# Mutating a minibinder against a histidine kinase/HSP90-like ATPase domain-containing protein

Target, from Eubacteriales: MADFIKFTVTGKPEYIQVVRMGIATLAGNVGFDVEAVDDIKLAVDEACKAITCHGFNSWTNMYEVSCELQEDKMTIAVTDVGDGRSITKEYCPCKNCPQDGDLAMVVIKTLMDQVEIKAMYGEQKSIVMVKSK

Starting minibinder: SEEEERRLIEYIKRLYDRLYDQLLKDGIISPDSPDEEIEELLMKMYDSLEEASESFKRIMRPVIREFIRDLIKEKKRQQ

Co-folded model of the target and the binder:
């Protein structure tokens, strides 16, 4: 039987650290070693940045992070579930905008065993990542 | 703490070895890419790390840069 945890989060970049630490806690509790937990933390960071950033000091108003915990693997999906409204401020939350997507995906591919980008109806973007023990 | 810093440095070194190979695999860099371009990419990834404080990243930046330069030389020697 697989366990399932879901977070629903406002797209503000400061909340990414809450997601990171929550997922890291789950990974540690189900027996991933320290290096695997570090890999998962960084991958989640990159995925959340990639999903939330709309560029030019704006980001999605809402995203979801779902985590499926299985005996020998952890599957994490980060999905933009915004309603079309963007949160905008005067500054970009990161220097390396993930609009090109190449560097973020390179990092995630390095850290996780499987990575897939899913799109539903062209507007709902999801990054799905798998880490095996 | 000093132990946590040591662990983080060792993790970063192993991570950059893995990132180099992934950059080649994905075609972002090639054997012909200038060393300076590869270094700039890897330093950009270092600067964007969220898990480390800005003061730690600033202090360790010269150490990481020198490691990256040595990594690039070693990787190209193996080609």

All structures and outcomes described here came from model predictions, not experiments.

## Step 1: Leu19 to Lys, Met45 to Arg, Ser48 to Ala

These binder mutations were predicted to diminish binding sharply, and the variant could not be placed reliably. In the starting design, Leu19 on helix 1 rested against target Val107 and Thr110, Met45 on helix 2 met target Leu103, and Ser48 only grazed the surface. Putting positive charges against a largely nonpolar patch was probably costly. The starting sequence remained the working design.

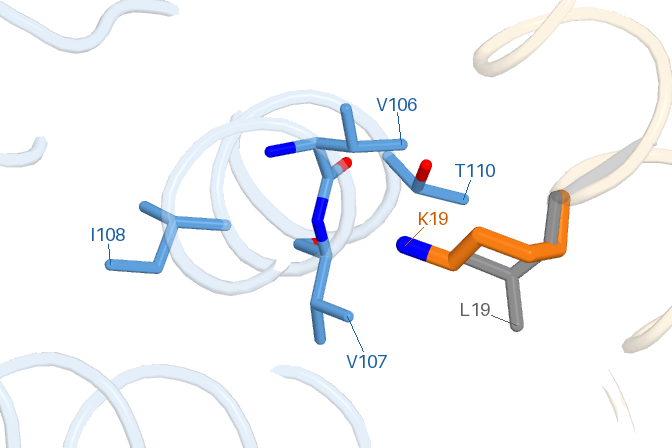
Leu19 to Lys, overlaid on the earlier pose near Val107 and Thr110, with the old side chain gray, the new one orange and target residues blue. Throughout, dashed lines are the polar contacts of just the one model drawn; the text follows the consensus of the predictions, so the two can differ.

## Step 2: Tyr11 to Met, Arg14 to Lys, Gln22 to Ala

Predicted binding fell steeply, so this helix 1 set was dropped. Met11 lay against target Asp38 and Leu42 but lacked the tyrosine's hydrogen bond to Asp39. Lys14 did not keep the salt bridge to target Glu35, and Ala22 gave up the glutamine's packing against target Val106 and Lys109. Binder Asp26 also lost its bridge to Lys109.

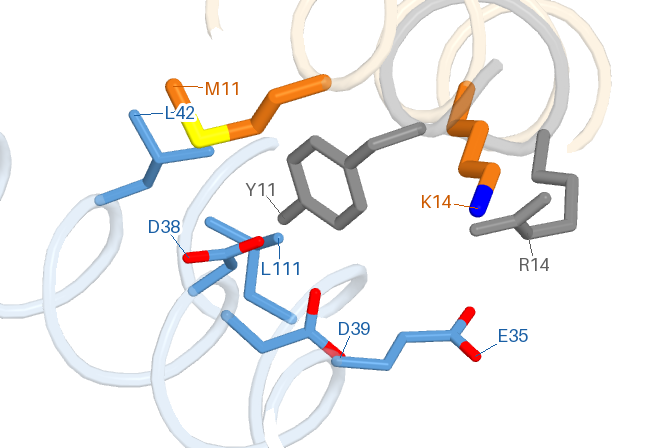
Tyr11 to Met and Arg14 to Lys, near target Glu35, Asp38, Asp39 and Leu42.

## Step 3: Arg7 to Phe, Tyr11 to Lys, Leu19 to His, Asp26 to Ile

This combination was predicted to diminish binding greatly and was discarded. No trustworthy pose emerged. It removed the groups that linked binder Arg7 to target Asp38, Tyr11 to Asp39 and Asp26 to Lys109, and it made position 19 more polar. Any of these could have contributed.

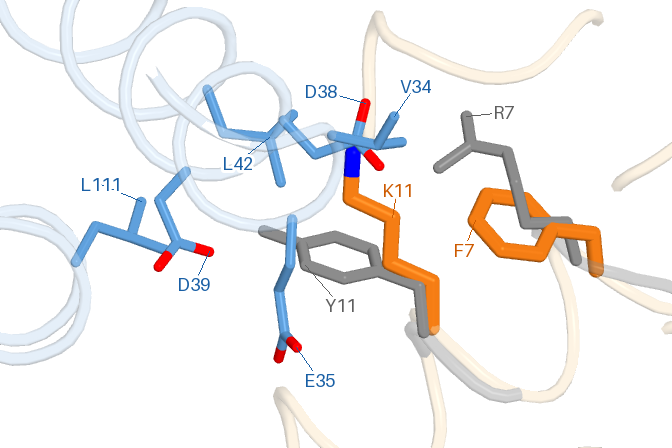
Tyr11 to Lys and Arg7 to Phe, overlaid on the earlier pose near target Val34, Asp38 and Asp39.

## Step 4: Arg7 to Phe, Asp26 to Leu

A large predicted loss of binding ruled out this pair. Arg7 had lain against target Val34 and paired with Asp38, whereas Phe7 only brushed Asp38. Leu26 traded the salt bridge to target Lys109 for contact with Val106, and binder Glu51 lost its bridge to target Lys41. The added nonpolar surface apparently could not replace the charge pairs.

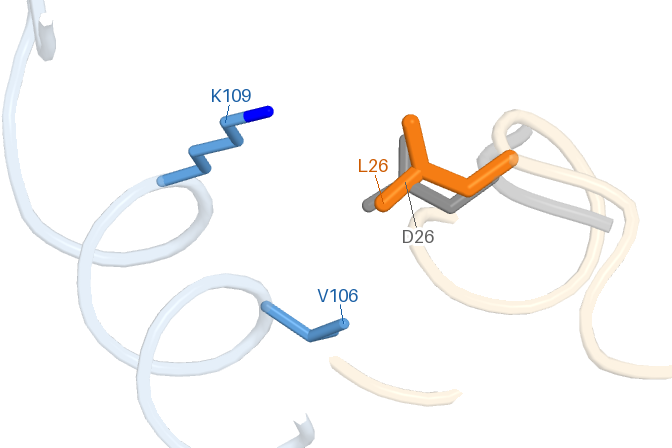
Asp26 to Leu, beside target Val106 and Lys109.

## Step 5: Met45 to Asp, Glu51 to Gln

Together these were predicted to boost binding, and the variant became the working design. In the loop after helix 2, Gln51 exchanged the salt bridge to target Lys41 for a hydrogen bond to the Asp38 backbone and packing against Leu42. Binder Leu15 also reached Leu42, and Gln22 reached target Thr110. Binder Asp45 looked less helpful, leaving target Leu103 and sitting near the like-charged Glu46. The contacts pointed toward Gln51, though it was not tested alone.

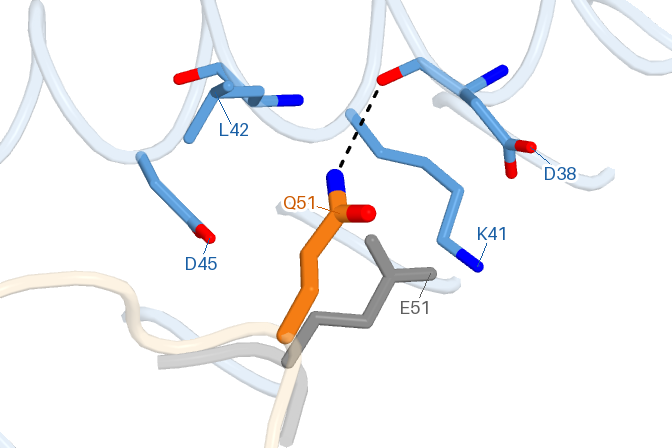
Glu51 to Gln, among target Asp38, Lys41 and Leu42.

## Step 6: Tyr11 to Phe, Arg14 to Phe, Leu23 to Val, Ser48 to Arg

Modelled binding diminished drastically, with no dependable pose, and the set was rejected. Phenylalanines could supply neither Tyr11's hydrogen bonding to target Asp38 and Asp39 nor Arg14's charge for Glu35, which probably left that acidic patch poorly matched. Val23 also shortened a side chain that had met target Val106, while Arg48 added bulk near target Lys49.

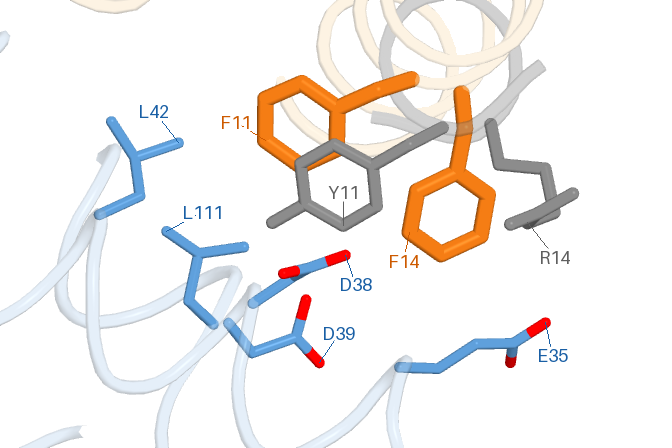
Tyr11 to Phe and Arg14 to Phe, near target Glu35, Asp38 and Asp39.

## Step 7: Arg14 to Met, Gln22 to Val, Asp26 to Ala, Glu50 to Tyr

The working design stayed unchanged, since these mutations were predicted to diminish binding severely. The variant's position was uncertain, so only the old contacts offered clues. The charged partners of target Glu35 and Lys109 were gone, valine had less reach than Gln22, and a large ring replaced the loop residue beside target Asp45.

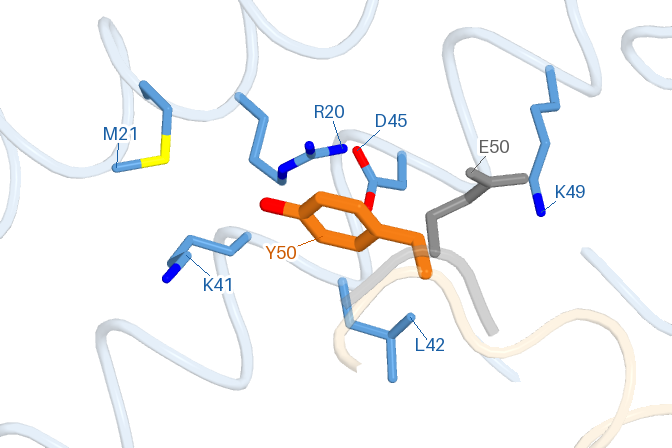
Glu50 to Tyr, overlaid on the earlier pose near target Arg20, Asp45 and Lys49.

## Step 8: Tyr16 to Met, Glu50 to Ala, Gln51 to Leu, Ile59 to Arg

A predicted boost in binding carried all four into the working design. Glu50 had lain against target Asp45, acid against acid, whereas neutral Ala50 met target Arg20. Leu51 gave up the backbone hydrogen bond but nestled among target Asp38, Lys41 and Leu42, while binder Leu15 lost touch with Leu42. Positions 16 and 59 made no lasting target contact before or after. Less repulsion and better loop packing were plausible causes.

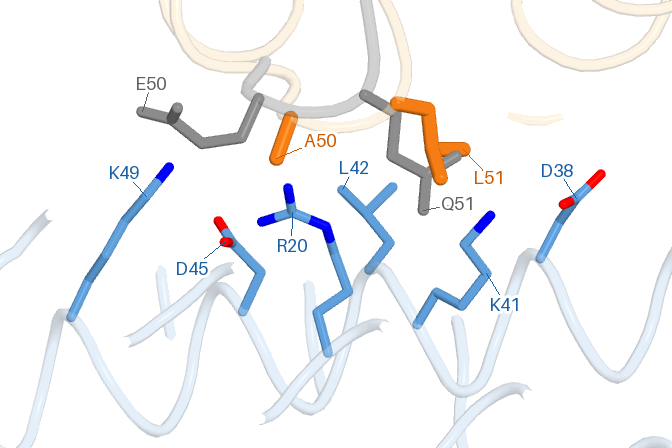
Gln51 to Leu and Glu50 to Ala, near target Arg20, Lys41, Leu42 and Asp45.

## Step 9: Arg18 to Pro, Ala50 to Glu

This pair was predicted to diminish binding heavily, gave no credible pose and was abandoned. Arg18 had bridged to target Glu35 and Asp39 and hydrogen-bonded to the Thr110 backbone. Proline could offer none of that and may have distorted helix 1. Glu50 also returned a negative charge to the loop.

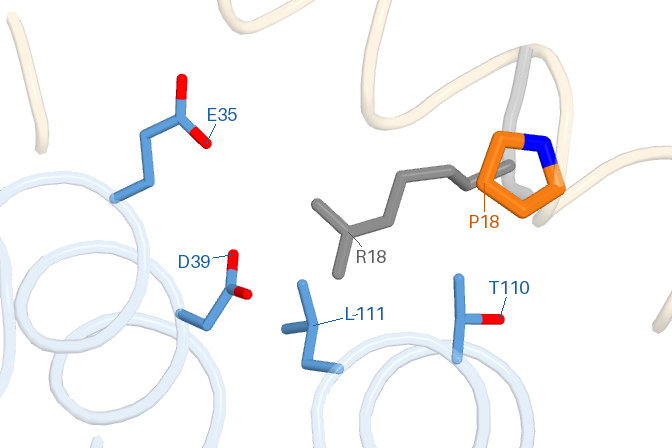
Arg18 to Pro, near target Glu35, Asp39 and Thr110.

## Step 10: Tyr11 to Phe, Ala50 to Glu, Phe56 to Leu

Computed binding was far weaker, and the mutations were not kept. Phe11 lay against target Asp38 and Leu42 but had no hydroxyl for Asp39. Glu50 left target Arg20 and approached the like-charged Asp45, while binder Leu51 lost contact with target Lys41. Position 56, on helix 3, stayed off the interface. New packing by binder Arg18 and Leu41 evidently did not compensate.

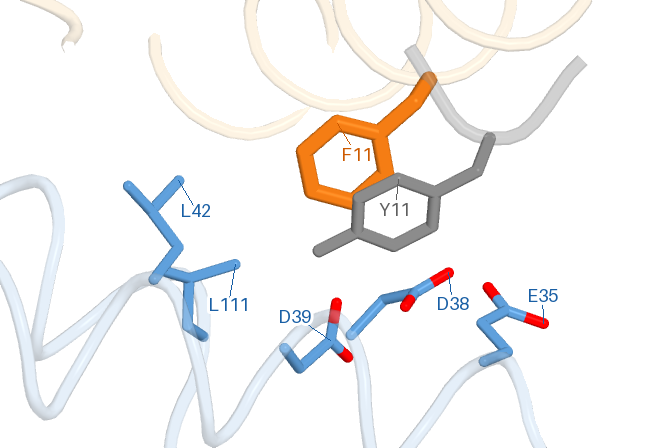
Tyr11 to Phe, near target Asp38, Asp39 and Leu42.

## Step 11: Gln22 to Leu, Ile28 to Ser, Leu49 to Val

These were set aside after being predicted to diminish binding substantially. No convincing complex was found. Gln22 had spanned target Val106, Lys109 and Thr110, while the loop residues Ile28 and Leu49 had met target Gly101 and Leu42, respectively. Smaller loop side chains may have left gaps, and leucine lacked the glutamine's polar tip.

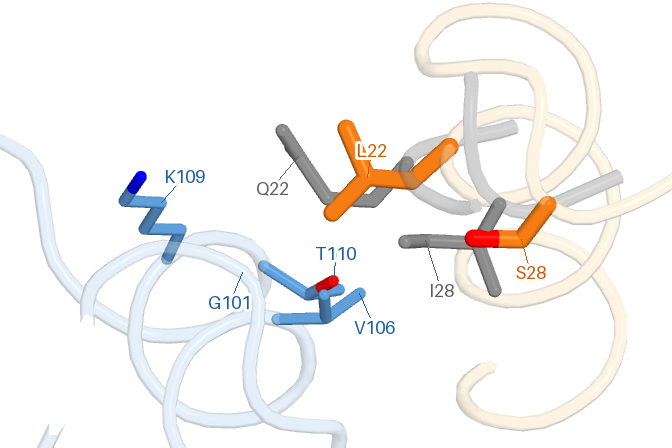
Gln22 to Leu and Ile28 to Ser, near target Gly101, Val106 and Lys109.

## Step 12: Tyr11 to Glu, Leu41 to Lys

Binding was predicted to diminish dramatically, and this variant, which lacked a reliable pose, went no further. Glutamate at position 11 would probably be repelled by target Glu35, Asp38 and Asp39. On helix 2, a charge replaced a leucine that had lightly touched target Leu103.

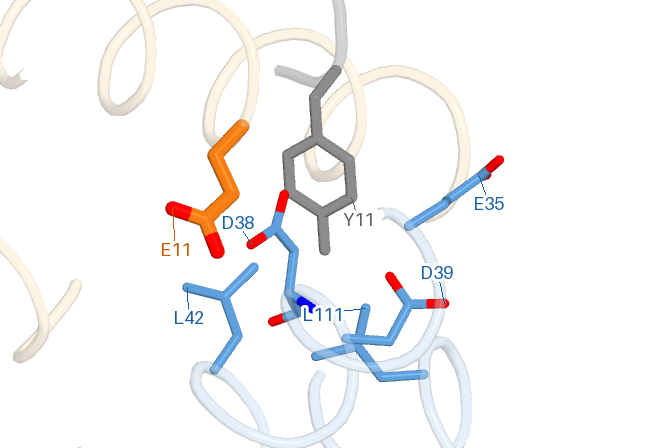
Tyr11 to Glu, near target Glu35, Asp38 and Asp39.

## Step 13: Asp17 to Ser, Ser33 to Thr, Asp45 to Ile

The trio was predicted to boost binding and became the working design. Binder Asp45 had sat close to target Glu46; isoleucine removed that like-charge pairing and settled against target Val107. This seemed the likeliest cause, as positions 17 and 33 stayed clear of the target, though indirect effects remained possible. Binder Gln22 lost its contact with target Thr110.

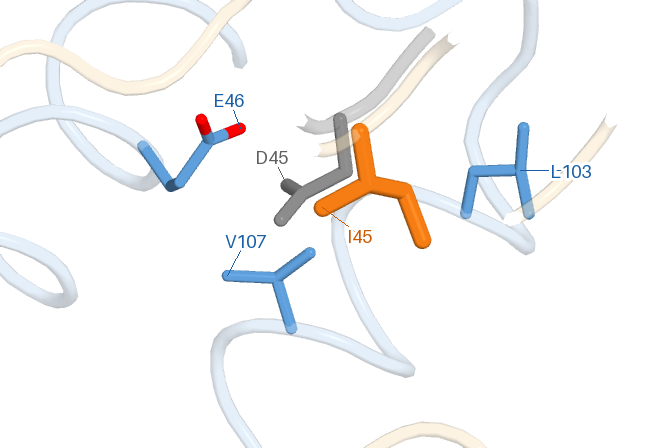
Asp45 to Ile, among target Glu46, Leu103 and Val107.

## Step 14: Arg7 to Gln, Gln22 to Ile, Lys44 to Gln, Ala50 to Glu

With binding predicted to diminish greatly, this set was declined. Gln7 lost the arginine's hold on target Val34 and Asp38, and Ile22 met target Thr110 instead of Val106 and Lys109. Glu50 again brought its charge up to target Asp45, and binder Ser48 lost its backbone hydrogen bond to target Lys49. Position 44 remained peripheral.

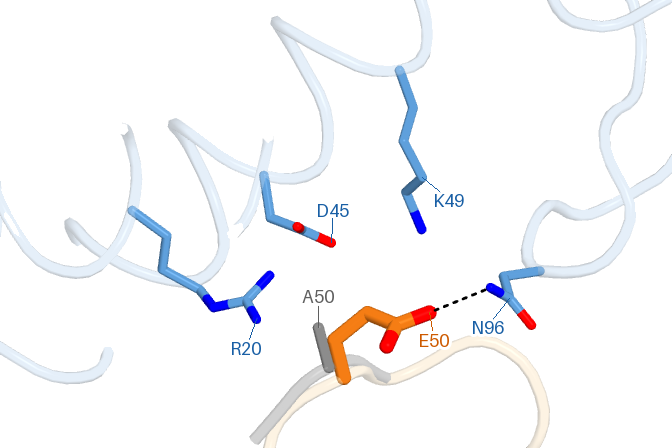
Ala50 to Glu, near target Arg20, Asp45 and Lys49.

## Step 15: Tyr11 to Phe, Arg14 to Lys, Leu19 to Ala

The prediction was a major loss of binding, so none was adopted. Lys14 retained the salt bridge to target Glu35 this time, and Phe11 kept the packing against Asp38 and Leu42. However, the hydrogen bond to target Asp39 vanished, and Ala19 no longer reached Val107. Those losses probably outweighed new contacts from binder Arg18, Gln22 and Ile45.

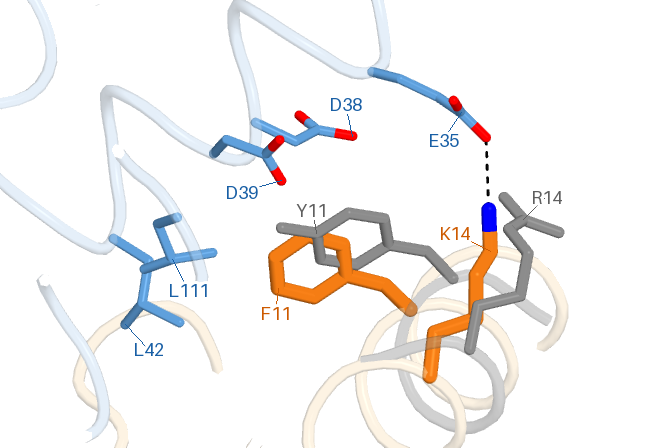
Tyr11 to Phe and Arg14 to Lys, near target Glu35, Asp39 and Leu42.

## Step 16: Gln22 to Arg, Arg59 to Ile

Predicted binding was essentially unchanged, and the working design stood. Arg22 preserved the packing against target Val106 and Lys109, although it placed a positive charge near that lysine and binder Asp26 lost its salt bridge. That bridge thus appeared dispensable here. Position 59 remained away from the target.

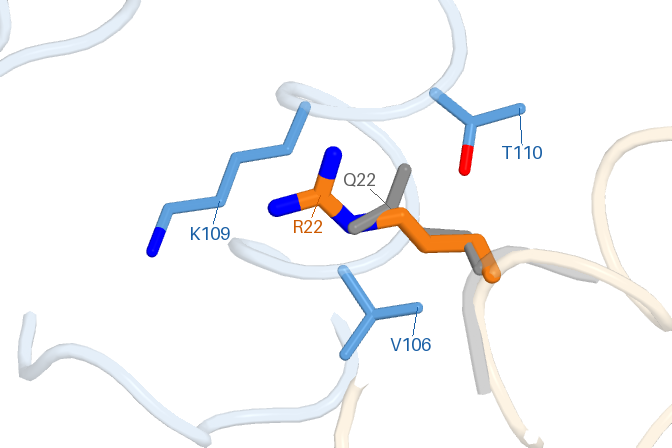
Gln22 to Arg, beside target Val106 and Lys109.

## Step 17: Ile28 to Met, Ser48 to Arg, Leu51 to Ile

These mutations were predicted to leave binding about level and were not carried forward. Met28 made fuller contact with target Val106, and Ile51 met target Leu42 as leucine had. Arg48 kept the backbone hydrogen bond to target Lys49 and gained a salt bridge to Glu46, perhaps offset by repulsion from that same lysine.

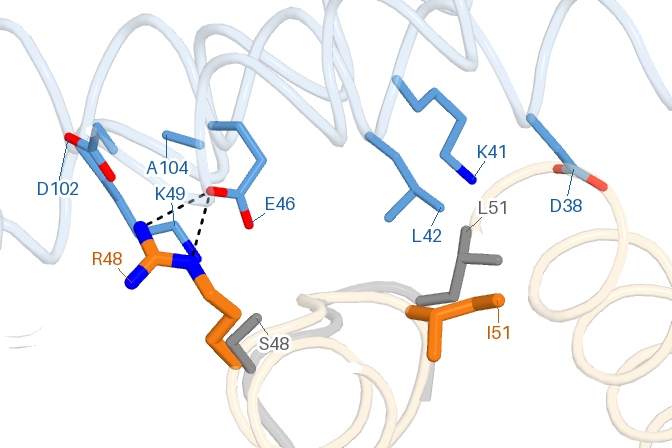
Ser48 to Arg and Leu51 to Ile, near target Leu42, Glu46 and Lys49.

## The resulting design

The best design came from step 13. It had a confidently modelled interface and was predicted to bind far better than the start. Its net mutations were Tyr16 to Met, Asp17 to Ser, Ser33 to Thr, Met45 to Ile, Glu50 to Ala, Glu51 to Leu and Ile59 to Arg.

Final sequence: SEEEERRLIEYIKRLMSRLYDQLLKDGIISPDTPDEEIEELLMKIYDSLALASESFKRRMRPVIREFIRDLIKEKKRQQ

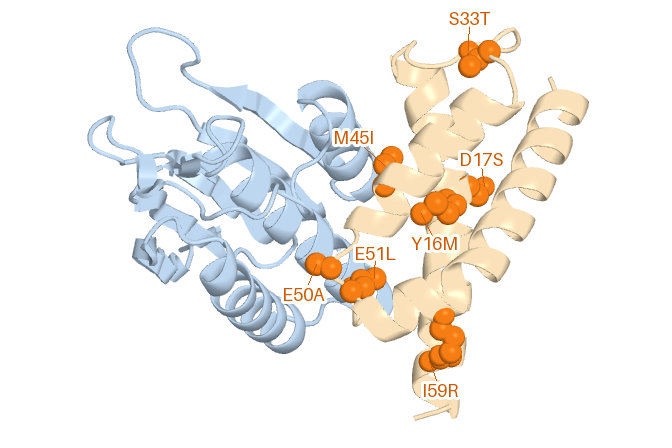
The whole final complex, with the target pale blue, the binder pale orange and side chains differing from the start as orange spheres.

## What the target wants from a binder

Mutations always came in groups, so each preference is an inference. Against the target's acidic Glu35, Asp38 and Asp39, the predictions favored arginines at binder positions 7, 14 and 18 and tyrosine at 11, whose hydroxyl bonded to Asp39. Every variant replacing one of these fared far worse.

For the patch around target Leu103, Val106 and Val107, they favored nonpolar binder residues: Leu19, Leu23, Leu41 and Ile45. Near target Lys109, they favored a long, polar-tipped side chain at 22, either Gln or Arg, along with Asp26, although its salt bridge was not always needed. In the binder's loop, they favored Leu49 and Leu or Ile at 51 against target Leu42, with a small, neutral Ala50 beside target Asp45.

The predictions argued against acids facing target Asp39, Asp45 or Glu46, lysine or arginine at binder positions 19, 41 or 45, shrinking Leu19, and proline at 18 in helix 1.